Biochemist: The target is a DUF4333 domain-containing protein from an Acidimicrobiaceae bacterium.

Target sequence: MTILMAILLLASGCGSKPAFKDEVAKIIHGRCVVALEQQADSVASLLEAELSIADACTCAVDLVAENYEVIDLTMMGDETMDIVLTNAGRTCTDRLTG

Starting minibinder: SSEREDAREFLDFARAYIRVVRRRRRRGHHHHHHHRTIEFLRSLLEYLEEMAERYRHVDPRIYREIRRLIREIRRLLDQ

Co-folded model of the target and the binder:
């Protein structure tokens, strides 16, 4: 009973995967900005909404952290990393502008 | 402290990324289309150089690791 309650509380307290630490988040955010600024439709939508690419990428870094560990990002390689960040940035653009 | 934990996580990230870059270069993958890799290596280098100044007199173990990674990145950028 006590052990089961402790397990349930830990699971409840960790309902989502932790965000990246500040330093990693900053470097990934910078890479997101470079990737997303290549997406003309996302850039236009953000500008129309008076939002920045950086705003979308703040959301995107958190979204990526939900699905990937730091090691996953390194192991997937540059091309896949840019695809993942682009997709997260586009998703976040849609969320922020929709 | 959490600041040192953040630094160590970043160093782990940089180390792992360098290892992947080296592995791919040995295989010949992406050597013709590596401008994004060079850009990212330069971003890591700038960040590590800034961190080196922060830790120079604060934590000699972290400082030595930062300097080691800086040398590794510079070597990659010279290739």
């Amino acid at each position: 009973m006590t052990i089961l309650m402790a397990i349930l509380l830990l699971a409840s307290g960790c309902g989502s995967k932790p965000a990246f630490k500040d330093e990693v988040a900053k470097i990934i955010h910078g890479r997101c900005v470079v990737a997303l600024e290549q997406q003309a439709d996302s850039v236009a939508s953000l500008l129309e909404a008076e939002l920045s690419i950086a705003d979308a990428c703040t959301c995107a870094v958190d979204l990526v952290a939900e699905n990937y560990e730091v090691i996953d990002l390194t192991m997937m390689g540059d091309e896949t990393m840019d695809i993942v960040l682009t997709n997260a940035g586009r998703t976040c653009t849609d969320r922020l502008t929709g | 402290s959490s600041e040192r934990e953040d630094a160590r996580e970043f160093l782990d990230f940089a180390r792992a990324y360098i290892r992947v870059v080296r592995r791919r270069r040995r295989r010949g993958h992406h050597h013709h289309h590596h401008h994004r890799t060079i850009e990212f290596l330069r971003s890591l280098l700038e960040y590590l150089e800034e961190m080196a100044e922060r830790y120079r007199h604060v934590d000699p173990r972290i400082y030595r690791e930062i300097r080691r990674l800086i040398r590794e990145i510079r070597r990659l950028l010279d290739q």

Structural biologist: All structures here are models of target and binder together, and every outcome is predicted from them rather than measured.

Biochemist: The first step is R36D+E39Y, in the binder's second helix. R36 touches the target's V34 and forms a salt bridge with D82, despite the like charge of R31 nearby; E39 grazes V34. How does this affect recognition?

Structural biologist: Predicted recognition suffers, so the starting design remains the incumbent. The variant cannot be placed reliably. Aspartate would repel the target's D82, though the tyrosine may share the blame.

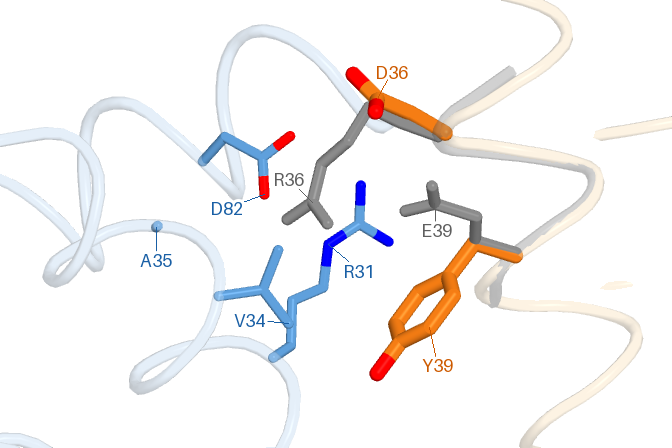
R36D+E39Y overlaid on the earlier pose near target R31, V34 and D82, with old side chains gray, new ones orange and target residues blue. Only one of the repeated predictions is pictured each time, with dashes for its possible hydrogen bonds; a bond that most other predictions lack is treated as absent in the text.

Biochemist: In the binder's first helix, E9 rests against the target's K21 and V24 and hydrogen-bonds to the K21 backbone. Would E9L outcompete the incumbent?

Structural biologist: No, it is predicted to lose, and its position on the target is uncertain. Leucine can cover a hydrophobic surface, but probably leaves that backbone without a polar partner.

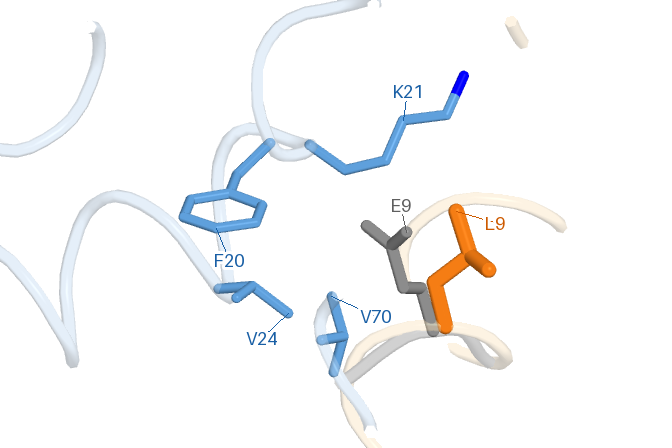
E9L overlaid on the earlier pose near target K21 and V24.

Biochemist: Also in that helix, F10 lies against the target's E23 and I27, while R24 brushes G77. What does F10L+R24F do to complex formation?

Structural biologist: Complex formation is predicted to be disfavoured, with no dependable binding arrangement. Leucine may cover I27 less fully than a ring does, but this step cannot separate the substitutions.

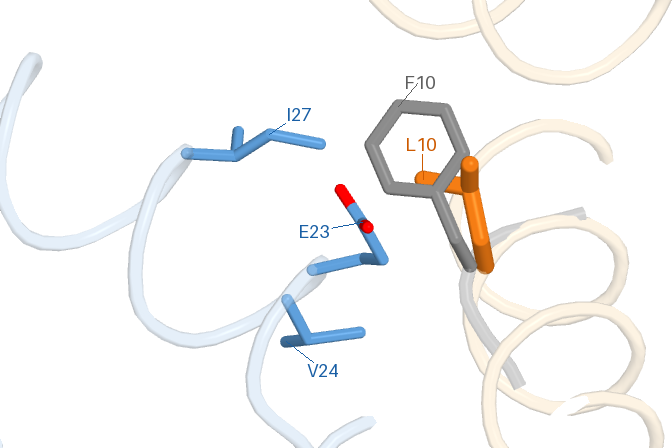
F10L with target E23, V24 and I27.

Biochemist: S2, at the start of the binder's first helix, has no lasting target contact, and R23 just reaches the target's M75. How does recognition respond to S2P+R23F?

Structural biologist: Predicted recognition improves, and this becomes the incumbent. Neither new residue holds a steady contact, but the binder's D6 now touches the target's D22 and hydrogen-bonds to the E23 backbone, close to that residue's like charge. Proline often suits a helix's first turn, so the effect may be indirect; neither substitution can be credited alone.

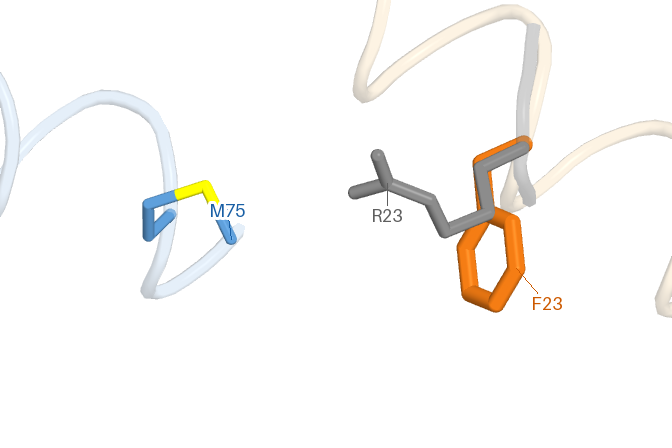
R23F with target M75.

Biochemist: The binder's D6 now nestles against target residues K21 to E23, and F40, in its second helix, leans on the target's I27 and R31. Could D6E+F40L beat the incumbent?

Structural biologist: No, it is expected to lose heavily, and no convincing complex emerges. Glutamate's extra length could disrupt the backbone hydrogen bond, while leucine gives up a broad aromatic face.

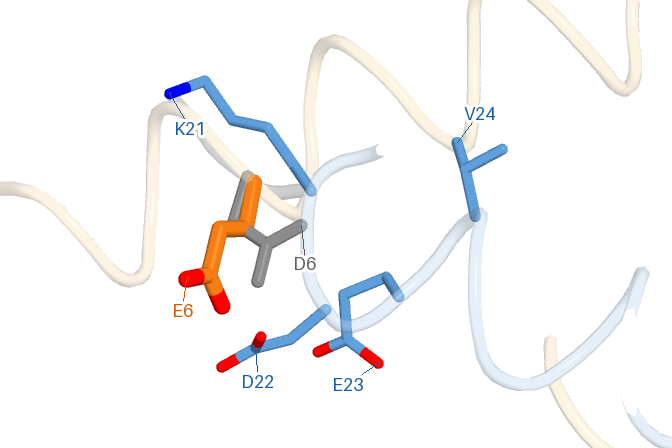
D6E overlaid on the earlier pose near target K21, D22 and E23.

Biochemist: The binder's R24 only skims the target's M76 and G77. What do you predict for R24F alone?

Structural biologist: Complex formation is strongly disfavoured in the prediction, and the pose becomes uncertain. Such light contacts don't explain that. It does suggest that R24F could have contributed to the earlier loss with F10L.

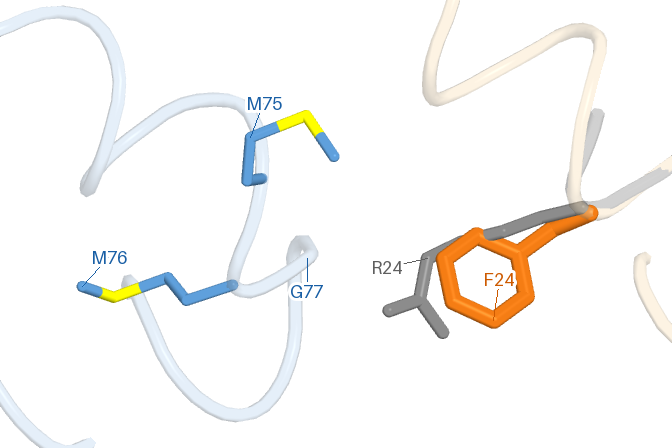
R24F overlaid on the earlier pose near target M76 and G77.

Biochemist: In the incumbent, E9 still touches the target's K21 and V24, though without its hydrogen bond. What does E9V mean for recognition?

Structural biologist: Recognition is predicted to suffer. Valine touches only K21, and the binder's D6 loses its contact with the target's D22 and its bond to the E23 backbone. Like leucine, valine has no polar tip, and it is probably too short to reach V24.

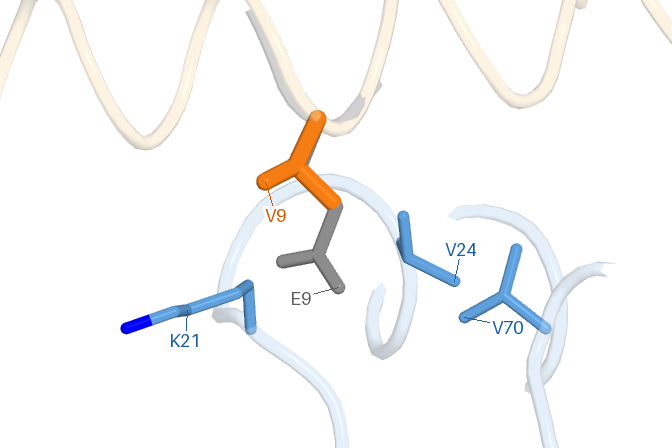
E9V with target K21, V24 and V70.

Biochemist: The binder's F10 covers the target's E23, V24 and I27, and F40 meets I27 and R31. Would F10N+F40D displace the incumbent?

Structural biologist: No, it falls far behind in the predictions, without a trustworthy pose. Swapping both rings for small polar groups probably strips the hydrophobic cover from the target's I27.

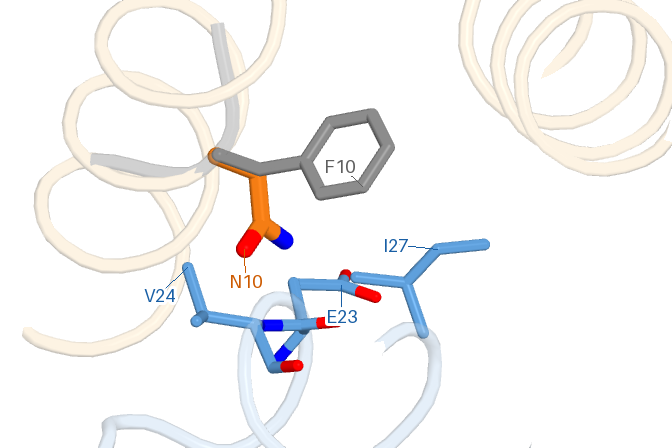
F10N overlaid on the earlier pose near target E23, V24 and I27.

Biochemist: D6 bonds to the target's E23 backbone, and R36 pairs with the target's D82. What happens to complex formation with D6W+R36V?

Structural biologist: It is predicted to be strongly disfavoured, and the binder finds no clear placement. Tryptophan cannot accept the hydrogen bond as aspartate does, and valine cannot form a salt bridge. Either loss could matter.

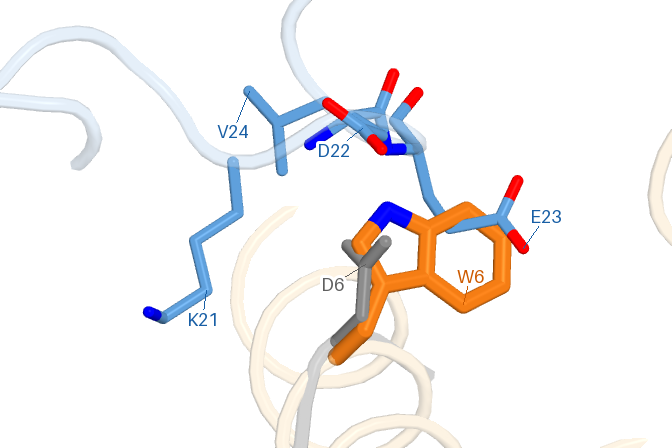
D6W overlaid on the earlier pose near target K21, D22 and E23.

Biochemist: D6 sits beside the target's acidic D22 and E23, and R24 lightly contacts its M76 and G77. Can you explain how D6L+R24A affects recognition?

Structural biologist: Modelled recognition suffers badly, leaving no reliable pose. Leucine removes the charge repulsion but also the backbone hydrogen bond, which may be worth more. Losing R24 could be costly too.

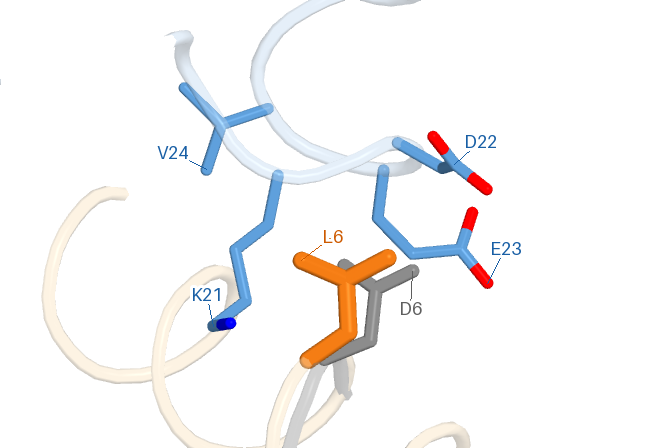
D6L overlaid on the earlier pose near target K21, D22 and E23.

Biochemist: E9 lies along the target's K21 and V24, while R36 contacts V34 and bridges to D82. Would E9R+R36K win against the incumbent?

Structural biologist: No, a large loss is predicted, with the complex poorly defined. Arginine brings positive charge beside the target's K21. Lysine keeps the charge at binder position 36, but may not reproduce arginine's reach and bonding geometry.

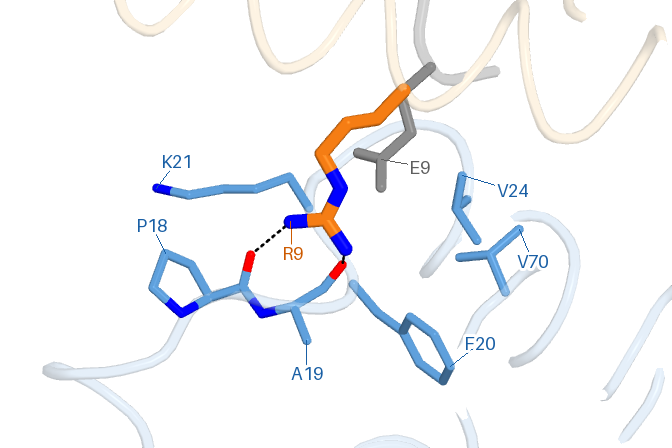
E9R with target K21, V24 and V70.

Biochemist: F10 rests on the target's E23, V24 and I27. Y47, in the binder's second helix, touches E23 and K26 and hydrogen-bonds to E23. Your prediction for F10D+Y47F?

Structural biologist: Complex formation should be strongly disfavoured; the model gives no firm arrangement. Aspartate would put negative charge against the target's E23 and its hydrophobic neighbours. The cost of removing the tyrosine hydroxyl cannot be separated out.

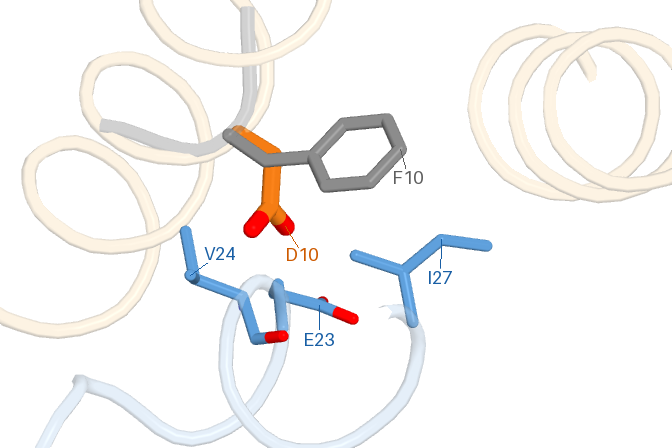
F10D overlaid on the earlier pose near target E23, V24 and I27.

Biochemist: In the binder's first helix, F13 sits among the target's I28, V70 and T74, and A16 also touches T74. How does recognition fare with F13Y+A16N?

Structural biologist: It is predicted to deteriorate sharply, with no credible placement. Both substitutions add bulk and polarity to what looks like a snug, largely hydrophobic contact, where an unpaired hydroxyl or amide would be costly.

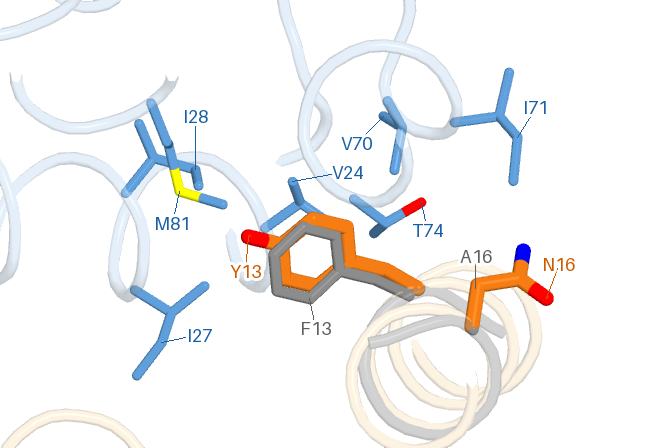
F13Y+A16N overlaid on the earlier pose near target I28, V70 and T74.

Biochemist: R24 brushes the target's M76 and G77, and L44, in the binder's second helix, meets the target's I27. Would R24Y+L44Y outcompete the incumbent?

Structural biologist: No, it is expected to lose by a wide margin, and its pose is unresolved. Tyrosine may crowd I27, but a ring at binder position 24 is already predicted to be harmful by itself.

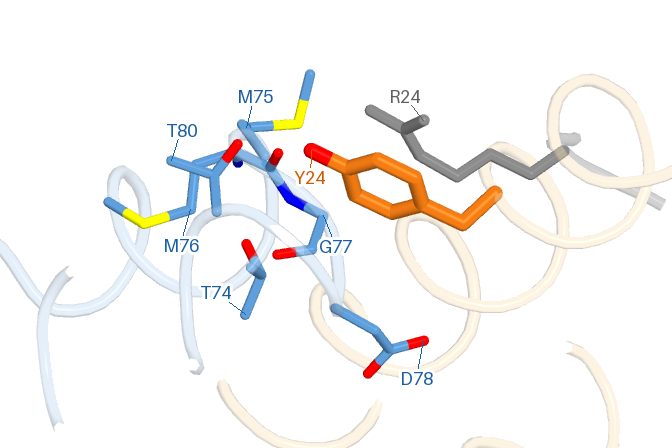
R24Y overlaid on the earlier pose near target M75, M76 and G77.

Biochemist: The binder's E9 is still against the target's K21 and V24. What is the outlook for complex formation with E9Q?

Structural biologist: It is predicted to be strongly favoured, making this the incumbent. Glutamine keeps both contacts, reaches the target's V70 and hydrogen-bonds to the K21 backbone. It has glutamate's length, but its neutral amide can donate a hydrogen bond and is probably easier to bury beside the valines. Leucine and valine lack that polar group, and arginine is longer and charged.

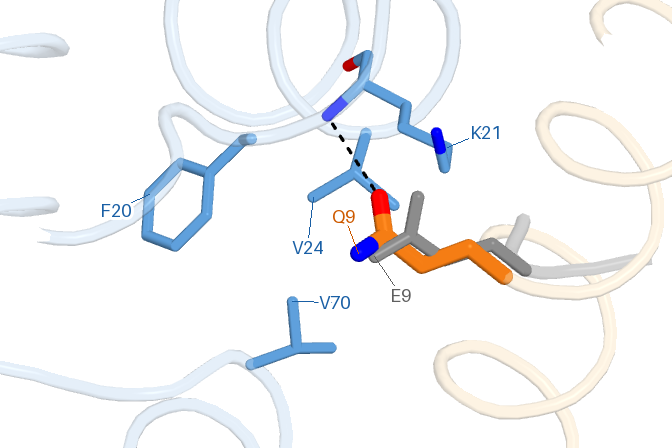
E9Q with target K21, V24 and V70.

Biochemist: Y47 now touches only the target's K26, and R61, in the binder's third helix, has no persistent target contact. What effect does Y47A+R61E have on recognition?

Structural biologist: Predicted recognition improves greatly, so both substitutions carry forward. Neither new residue steadily touches the target, but the binder's F13 gains contact with the target's I27. Removing the tyrosine might let the helices settle, or glutamate might stabilise the arginine-rich binder. The contacts don't establish which, if either, is responsible.

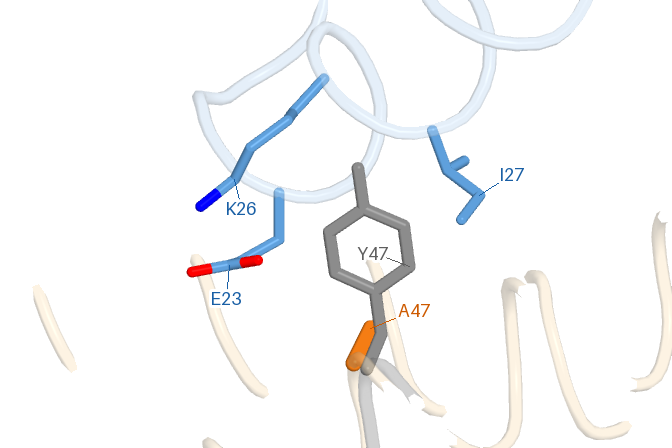
Y47A with target E23, K26 and I27.

Biochemist: F10 lies over the target's E23, V24 and I27, and T37, in the binder's second helix, hydrogen-bonds to the target's D78. Would F10I+T37S beat the incumbent?

Structural biologist: No, it is predicted to lose heavily, with no well-supported pose. Isoleucine lacks the flat ring, and serine keeps the hydroxyl but loses a methyl group that may orient it. Every replacement of F10 loses, though always alongside another substitution.

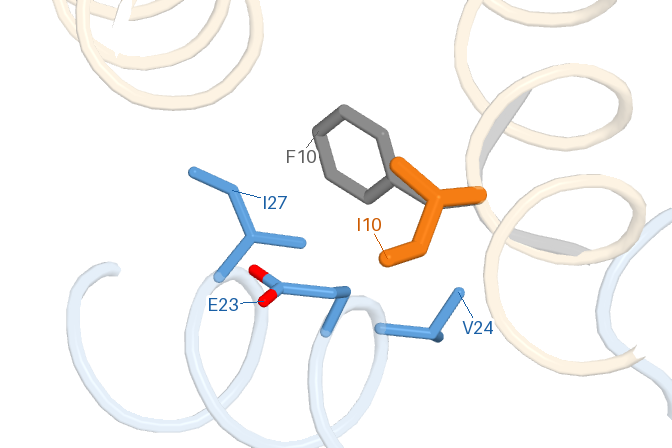
F10I overlaid on the earlier pose near target E23, V24 and I27.

Biochemist: Which design is best overall?

Structural biologist: The one carrying S2P+R23F+E9Q+Y47A+R61E. It is predicted to bind far better than the start, with a confidently modelled interface.

Final sequence: SPEREDARQFLDFARAYIRVVRFRRRRGHHHHHHHRTIEFLRSLLEALEEMAERYRHVDPEIYREIRRLIREIRRLLDQ

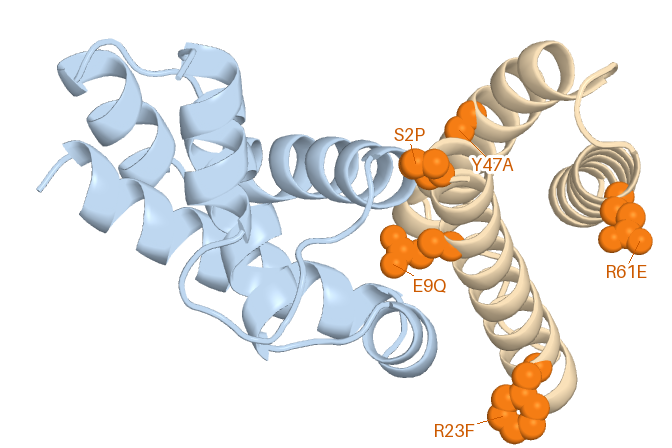
The final complex, with the target pale blue, the binder pale orange and side chains that differ from the start as orange spheres.

Biochemist: What does this target want from a binder?

Structural biologist: The predictions favour hydrophobic cover over the target's V24, I27, I28, V70 and T74, supplied by the binder's aromatic F10, F13 and F40, together with L44 and small A16. The binder's V20 extends this to the target's M75.

Around that patch, they favour well-matched polar groups. The binder's neutral Q9 bonds to the target's K21 backbone, and its short D6 to the backbone of D22 and E23. Binder Y17 and T37 offer hydroxyls to the target's D78, while binder E5, R36 and R54 form salt bridges with target K21, D82 and E23, respectively. Position 47 appears not to need a large side chain.

The clearest things to avoid are leucine or valine at binder position 9 and phenylalanine at 24. On the weaker evidence of paired substitutions, the predictions also favour keeping D6 and R36, and not shrinking the phenylalanines or making them polar.